# Designing a minibinder against a fly ribonuclease H1

An isoleucine sits amid a greasy stretch of helix on this target, flanked by charged side chains. The protein is ribonuclease H1 from Diptera, and our binder is a three-helix design of 64 residues. All structures and binding changes here come from computation, not from experiments.

Target sequence: MIGNRFRQLLLNMPFYAVAKGRAVGVYLTWPECQRQVTGFTGAKFKKFPTRQQAETFIRENGGSISSSSSDSASNSSVDSQPVCPPTQAVRVLIDNYDGINAACSRIESMKRELDELRSTAADPVSNESDAPRPAKRKKTSNEPPKPVTKLEKYGSYSFLQDEDGYVHVYTDGSCEGNGTAAACAGLGVYFGEGHALNTSQPVSGRATNNCGEIQAASLAIRLAKQHGIKRLTINTDSKFLIDSITKWMPNWKRNQWKLSTGKPVKNQVDFMELDKELAGKNIDIKWNHVDAHCGILGNERADALAREGSAMFRRQKASR

Starting binder: MSVEEKIDKASEKLTVEESKLFEHFHMELDHFFFNNPNPGDPKVIRARQLQDEFVSIVEKVINL

The predicted pose of the binder on its target:
Amino acid sequence: MIGNRFRQLLLNMPFYAVAKGRAVGVYLTWPECQRQVTGFTGAKFKKFPTRQQAETFIRENGGSISSSSSDSASNSSVDSQPVCPPTQAVRVLIDNYDGINAACSRIESMKRELDELRSTAADPVSNESDAPRPAKRKKTSNEPPKPVTKLEKYGSYSFLQDEDGYVHVYTDGSCEGNGTAAACAGLGVYFGEGHALNTSQPVSGRATNNCGEIQAASLAIRLAKQHGIKRLTINTDSKFLIDSITKWMPNWKRNQWKLSTGKPVKNQVDFMELDKELAGKNIDIKWNHVDAHCGILGNERADALAREGSAMFRRQKASR
Amino acid sequence: MSVEEKIDKASEKLTVEESKLFEHFHMELDHFFFNNPNPGDPKVIRARQLQDEFVSIVEKVINL
């Protein structure tokens, strides 16, 4: 395999277009984009492989890309500024730039400057230790799902497919009070707006978010198989689910679902049911990770269905 | 030429070490902005200028 990190960088290098948010603009990193959209009602943003596509998305959604050349100099009110264009001096340097060696030399110089900026950051901007900061290590790239391009009929139901013939489903789990005795958990399965197979259910067994994620995937696969779907893409924001299936489950199956300590694999029962649904010869499944922060409608719909399932769990628990 | 064809062509010109340098700098920017959330901070303003220059360099390499 000719792995090229530069190719992979560019294919995954996000131009985050914020069309509606605290500051409209194009951002290169998730932390910058996140500040514009998290907690903003009606936020619209999307990731693109090129700056031009990101700018087009903003214009098409009624945003205005401000060059913000001078009127945004006030830092207190410009915490939402987009990626700034290079200065004139920097533009002249880049225009005279020749060859890959000069590019790499400049990047090394910029890396040293960035390291210097870190070293001079003596102001503790909020180094409070009361929050679990390492939990924000989710560097999940915002990967919007492949566009659905046609509606295809399977018996009495119709499903949205992408250009490769994969039906798309969104799955999610939800849990209130996760890790407590009062926990309530649900799952959601979303095939499309108004689809009769859209499902909300309470989680069975332990009320945890991860149980919901696994059980939602199992239900989605079962429904797809029951209706003759041969190619299914499961869109989930659960890296735990995808890593479990793609990285860990082969070893778990080989070790009879036990850890090296001899204890059962966590969530063993739910993963065995999922493996049962994956066993079979009549469906090809793609696992697609979607970032919950990307404004992906299908993921938001699946989350809403899962929260409804959690409410069902709560009602069942209260009735007995 | 499509954007993907330009990316493929440009990628063939870089060594493994050159490719790592580009990837690593993007990661360093991401970590910097994660750890420095105040957009009015002079360090953040300067890092944004470095980010803009990085994008321009990448675009130029793609078109070589």
């Amino acid at each position: 395999m000719i792995g090229n990190r530069f190719r992979q960088l560019l294919l995954n290098m996000p131009f985050y277009a914020v069309a509606k948010g605290r500051a409209v603009g194009v951002y290169l990193t998730w932390p910058e984009c996140q500040r514009q959209v998290t907690g903003f009602t009606g936020a619209k943003f999307k990731k693109f492989p090129t700056r031009q596509q990101a700018e087009t998305f903003i214009r098409e959604n009624g945003g205005s890309i401000s060059s913000s050349s001078s009127d945004s100099a006030s830092n207190s009110s410009v915490d939402s500024q987009p990626v700034c264009p290079p200065t004139q001096a920097v533009r002249v340097l880049i225009d005279n730039y020749d060859g890959i060696n000069a590019a790499c030399s400049r990047i090394e110089s910029m890396k040293r400057e960035l390291d210097e900026l870190r070293s001079t950051a003596a102001d503790p901007v909020s180094n409070e230790s009361d929050a679990p900061r390492p939990a924000k290590r989710k560097k999940t790239s915002n990967e919007p799902p492949k566009p659905v391009t046609k509606l295809e009929k399977y018996g009495s139901y119709s499903f949205l497919q992408d250009e490769d013939g994969y039906v798309h489903v969104y799955t999610d789990g939800s849990c209130e009070g996760n890790g407590t005795a009062a926990a309530c958990a649900g799952l959601g399965v979303y095939f499309g707006e108004g689809h009769a197979l859209n499902t909300s259910q309470p989680v069975s067994g332990r009320a945890t978010n991860n149980c919901g994620e696994i059980q939602a995937a199992s239900l989605a696969i079962r429904l797809a198989k029951q209706h003759g779907i041969k190619r299914l893409t499961i869109n989930t924001d659960s890296k735990f689910l995808i890593d479990s299936i793609t990285k860990w489950m082969p070893n778990w199956k080989r070790n009879q679902w036990k850890l090296s300590t001899g204890k059962p694999v966590k969530n063993q029962v739910d993963f065995m049911e999922l493996d049962k649904e994956l066993a079979g010869k009549n469906i090809d499944i793609k696992w697609n990770h979607v970032d919950a922060h990307c404004g992906i409608l299908g993921n938001e719909r699946a989350d809403a269905l899962a929260r409804e399932g959690s409410a069902m769990f709560r009602r069942q628990k209260a009735s007995r | 030429m499509s954007v993907e064809e330009k990316i493929d062509k440009a990628s063939e010109k870089l060594t493994v070490e050159e490719s790592k340098l580009f990837e690593h700098f993007h990661m360093e920017l991401d970590h910097f902005f994660f750890n420095n959330p105040n957009p009015g901070d002079p360090k953040v303003i300067r890092a944004r200028q470095l980010q803009d220059e990085f994008v321009s360099i990448v675009e130029k390499v793609i078109n070589l």

That isoleucine is the target's I107, which starts out covered by the binder's second and third helices. Every substitution below is in the binder.

## 1. I7V + L64E

Q: What happens when helix 1 loses a carbon and the tail gains an acid? I7 rests on target R7 and L10, and L64 grazes I100.

A: The calculation is indifferent, so the starting design stays. In a shifted pose, V7 keeps only target R7, and E64 has no steady partner.

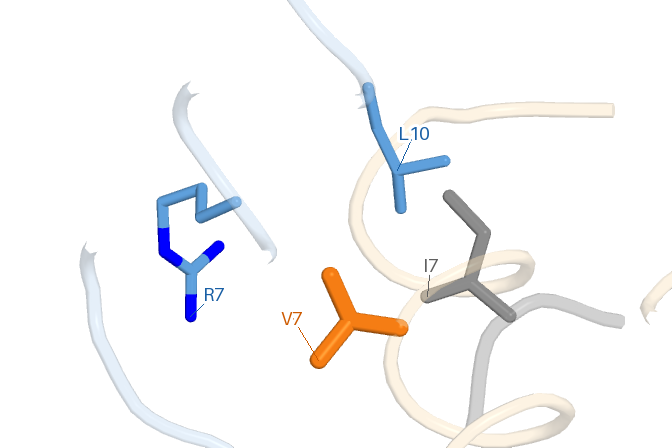
I7V near target R7 and L10, with the old side chain gray, the new one orange and target residues blue. Throughout, dashed lines are the polar contacts of just the one model drawn; a bond that most other predictions lack is treated as absent in the text.

## 2. S19R + Q49E + D52E

Q: Does extra surface charge matter? S19 touches target R5 and F6. In helix 3, Q49 has no steady partner and D52 meets target C84.

A: Predicted affinity hardly moves. The pose shifts, leaving R19 on target F6 and E52 on L28. None of the three forms a salt bridge.

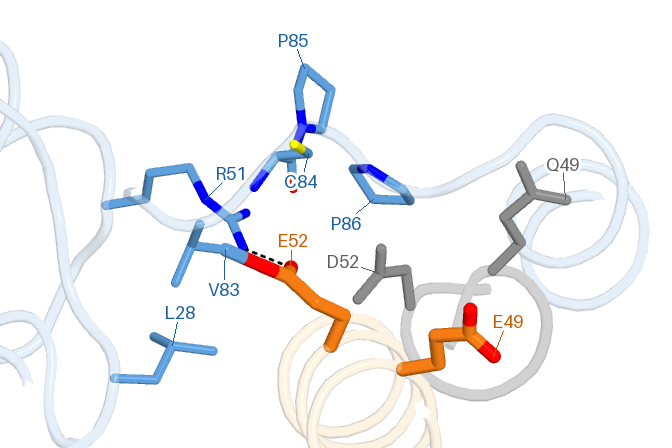
D52E and Q49E with target L28, R51 and C84.

## 3. L29D + F34G + I57Y

Q: Can three hydrophobic positions be recast? L29 lies on target L114, F34 brushes P31, and I57 covers A103, R106, I107 and M110.

A: This design is strongly disfavored, and no reliable pose emerges. Acid against leucine, helix-weakening glycine and a crowded tyrosine are all plausible causes.

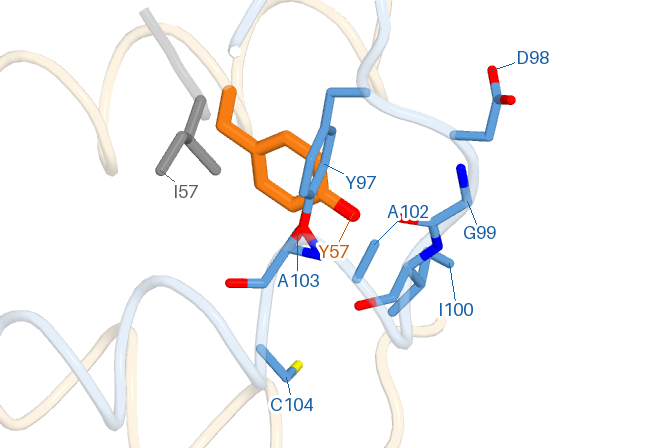
I57Y overlaid on the earlier pose, near target I100, A103 and C104.

## 4. S11D + L14F + E28D

Q: How do two aspartates and a ring fare? S11 hydrogen-bonds to target R7's backbone, loop residue L14 touches F6 and I100, and E28 pairs with R118.

A: No real change in affinity is expected. As the pose shifts, D11 loses the hydrogen bond, F14 keeps the leucine's partners, and D28 bridges target K111 and R118. Gains and losses may cancel.

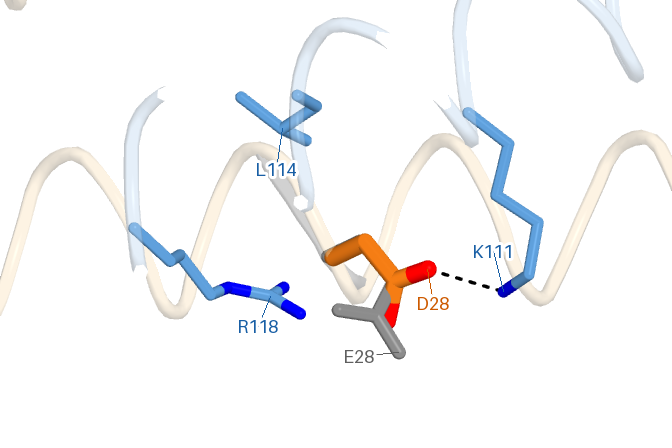
E28D with target K111, L114 and R118.

## 5. A10Y + P39M + Q51K

Q: What about larger side chains? A10 grazes target F6, loop residue P39 has no steady partner, and Q51 touches L28 and hydrogen-bonds to E32.

A: The calculation again shows no preference. The pose shifts, with Y10 reaching target I2 and F6, M39 meeting G295, L297 and E300, and K51 pairing with E193. New contacts alone guarantee nothing.

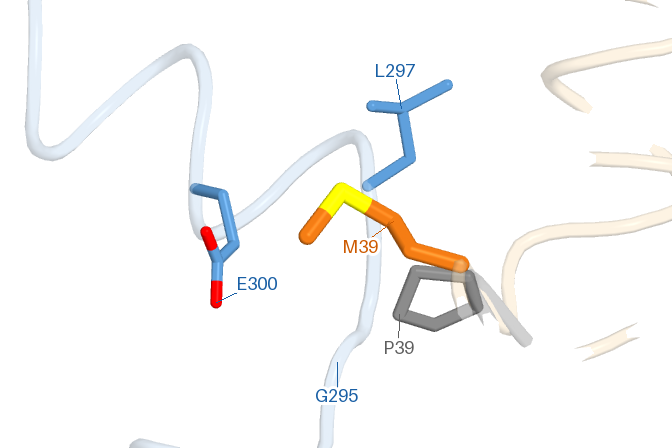
P39M with target G295, L297 and E300.

## 6. V16I + A47S

Q: Do two small changes register? V16, in helix 2, has no steady partner, while A47, in helix 3, skims target L114 and L117.

A: They are expected to enhance affinity greatly, and this becomes the running best. S47 contacts little, but I16 settles against target C175, N178 and N209. The pose shifts, pairing binder D8 with target K266 and binder E18 with target R7. Reaching this additional surface probably explains the gain, though neither substitution is tested alone.

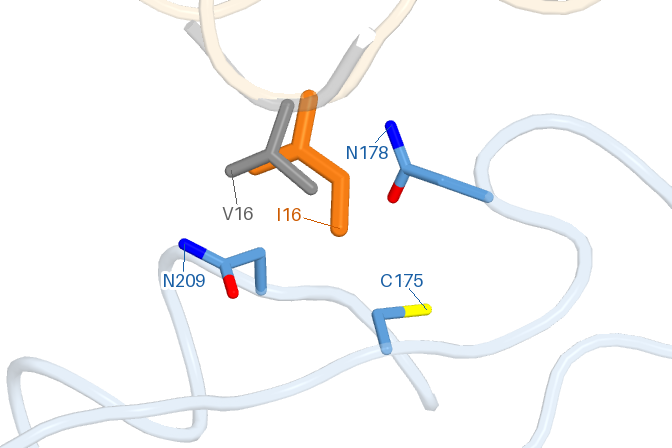
V16I with target C175, N178 and N209.

## 7. F22Y + H24Y

Q: How does helix 2 take two tyrosines? F22 sits on target I107. H24 lies against K111, K239, D243 and W248, hydrogen-bonding to K111 and D243.

A: The pair is favored by the calculation and carried forward. Y22 stays on target I107, and Y24 keeps the histidine's neighbors and its bond to D243. A larger ring may fill that space better, but the credit cannot be divided.

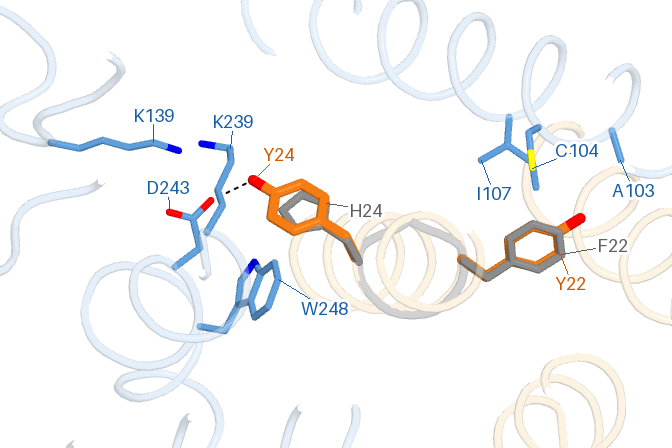
H24Y and F22Y with target I107, K239, D243 and W248.

## 8. H26Y + S56K

Q: Would another tyrosine suit helix 2, with a lysine in helix 3? H26 only brushes target L259, and S56 has no steady partner.

A: A large drop in affinity is predicted. K56 finds no partner, while Y26 engages target L9, L28 and T29. Binder D8 loses target K266, so the ring may be drawing the binder back toward its original placement.

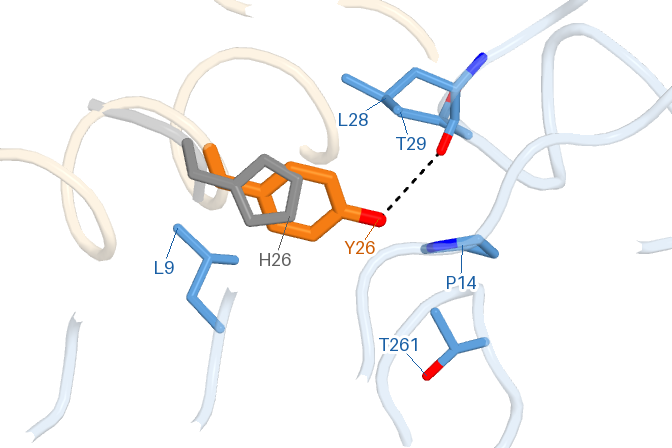
H26Y with target L9, L28 and T29.

## 9. Y22F + E28D

Q: What if position 22 reverts and the acid at 28 shortens? Y22 touches target I107. E28 now bridges R118 and K247 and hydrogen-bonds to W248.

A: The calculation strongly disfavors this. The pose slips, F22 adds target F6, and D28 trades K247 for K111 while approaching negatively charged D243. Aspartate may be too short here. It was tolerated in design 4, but in a different pose and with different companions.

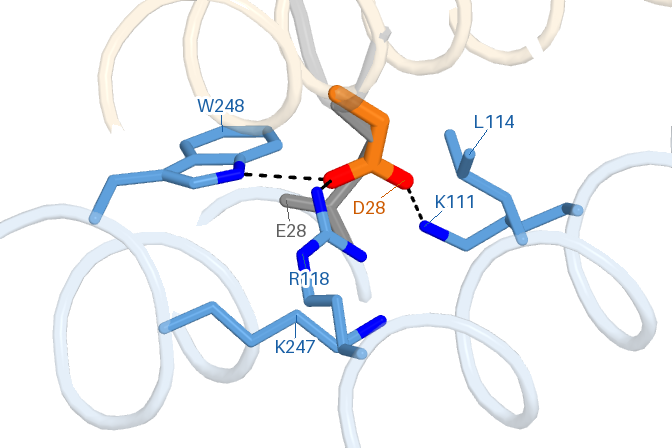
E28D with target K111, R118, K247 and W248.

## 10. Y22I + M27W + E28H

Q: Can the middle of helix 2 be reshaped? Y22 contacts target I107, M27 nestles against W248, W252 and L259, and E28 holds R118 and K247.

A: Affinity is expected to fall sharply, and the binder cannot be placed with confidence. Histidine gives up the negative charge, and tryptophan may not fit where flexible methionine does.

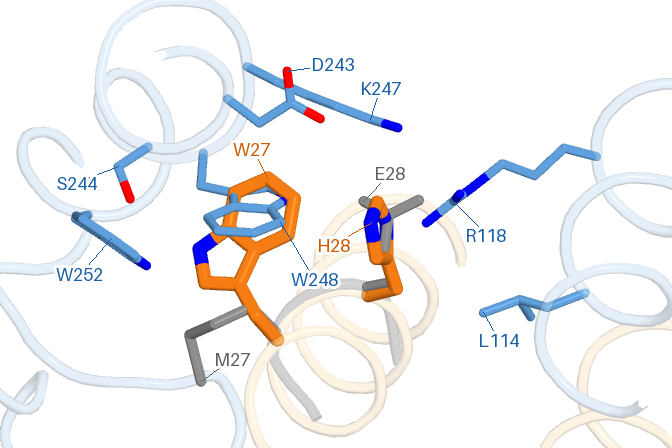
E28H and M27W overlaid on the earlier pose, near target R118, K247, W248 and W252.

## 11. S2E + T15I

Q: How sensitive are the loops? S2 grazes target K263, and T15 makes a backbone hydrogen bond to N4.

A: This pair is heavily disfavored. E2 has no steady partner, and I15 packs against target I2 and R5 without the hydrogen bond. Binder E23 also loses its bridge to target K266. These modest changes do not fully explain so large a drop.

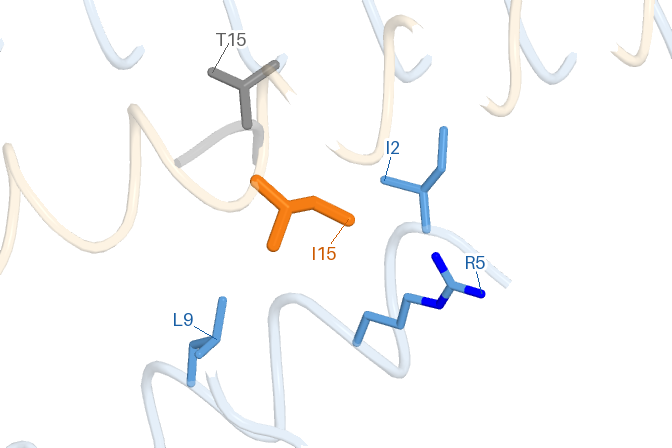
T15I with target I2, R5 and L9.

## 12. E28Q + F34L

Q: What if helix 2 sheds a charge and a ring? E28 pairs with target R118 and K247, and F34 now rests on N251 and N255.

A: The calculation comes down hard against it, yielding no trustworthy pose. Glutamine has glutamate's length but cannot form salt bridges, which suggests the charge matters. F34L could contribute too.

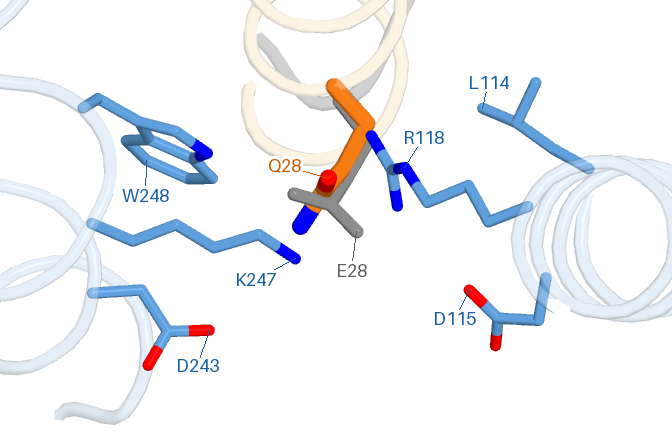
E28Q overlaid on the earlier pose, near target R118, K247 and W248.

## 13. L14I + E53W

Q: How do a branched loop residue and a bulky ring in helix 3 fare? L14 touches target I100, while E53 lies on M110 and pairs with R106.

A: They are expected to reduce affinity severely. The binder docks differently, with I14 on target M110, K111 and L114, and W53 on L10 and M13. Losing the R106 bridge may help unseat it.

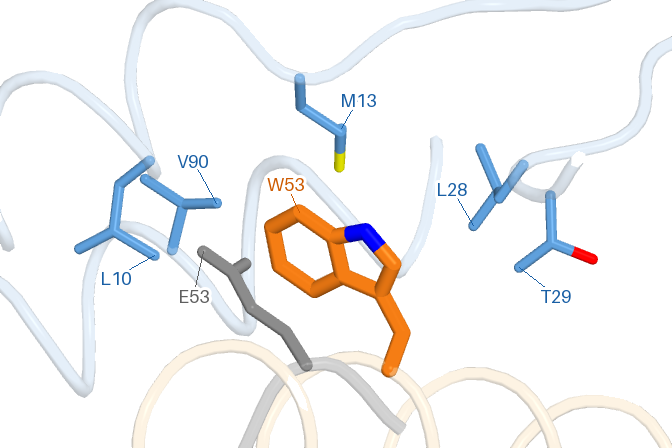
E53W with target L10, M13 and L28.

## 14. Y24L + E53Y

Q: And if a tyrosine leaves position 24 while one appears at 53? Y24 packs between target K111, K239 and W248 and bonds to D243. E53 pairs with R106.

A: This too is strongly disfavored. In a shifted pose, L24 touches target K239, F240 and W248 but cannot bond to D243, and Y53 moves to L28. Both aromatic replacements at 53 forfeit the salt bridge, hinting that the acid matters.

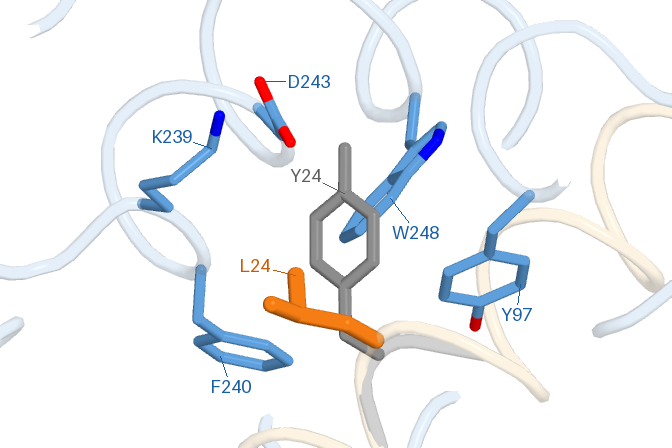
Y24L with target K239, F240, D243 and W248.

## 15. E4D + K20E + L64M

Q: What do changes around the rim achieve? E4 touches target L259, K20 skims N209, N210 and E213, and L64 rests on N96 and I100.

A: The trio is expected to enhance affinity and becomes the running best. D4 pairs with target K266, M64 adds G99, and E20 only grazes N210. The new salt bridge and broader packing are plausible reasons, though neither is isolated.

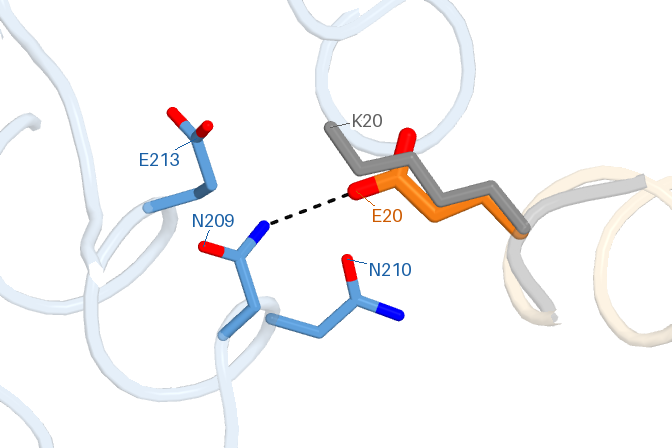
K20E with target N209, N210 and E213.

## 16. D8S + F25I

Q: Can two interface residues be smaller? D8, in helix 1, bridges target R206 and K266. F25, in helix 2, spans I107, M110, K111 and L114.

A: The calculation disfavors the pair. S8 loses both salt bridges, and I25 no longer reaches target M110 or L114. Either loss could explain the decline.

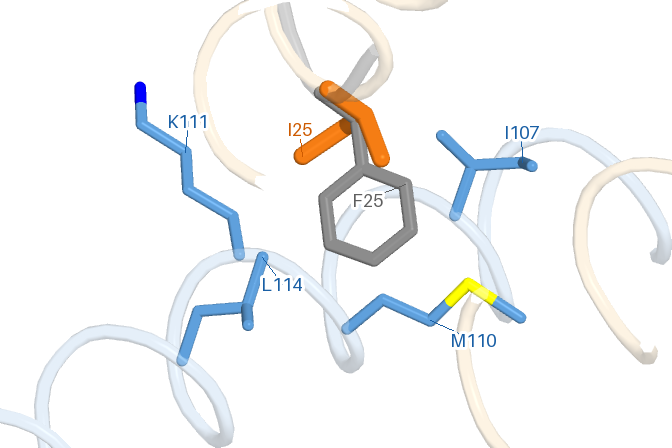
F25I with target I107, M110, K111 and L114.

## What this target wants

Design 15 is the overall best, with a confidently modelled interface and much stronger predicted binding than the start. It carries E4D + V16I + K20E + F22Y + H24Y + A47S + L64M.

Final binder: MSVDEKIDKASEKLTIEESELYEYFHMELDHFFFNNPNPGDPKVIRSRQLQDEFVSIVEKVINM

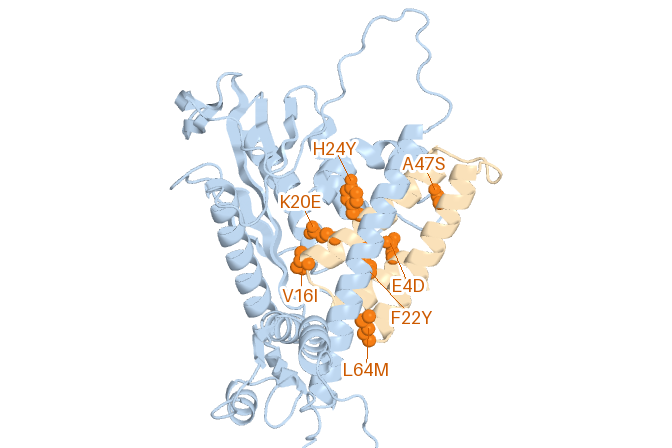
The final complex, with the target pale blue, the binder pale orange and changed side chains as orange spheres.

The predictions favor hydrophobic cover for the target's I107, M110 and L114, supplied by binder L21, Y22, F25, L29, F32, L50, F54 and I57. They also favor reaching further, with binder I16 near target C175, flexible M27 against W248 and W252, and Y24 both packing on W248 and bonding to D243.

Around that core, the preferred design sets acids against the target's basic residues: binder D4 and D8 at K266, E53 at R106, and a full-length glutamate at 28 between R118 and K247.

The calculations argue against removing the charge at 8, 28 or 53, shrinking 24 or 25, adding bulk at 26 or 27, or disturbing T15. Because substitutions always came in groups, each of these position-specific lessons remains an inference.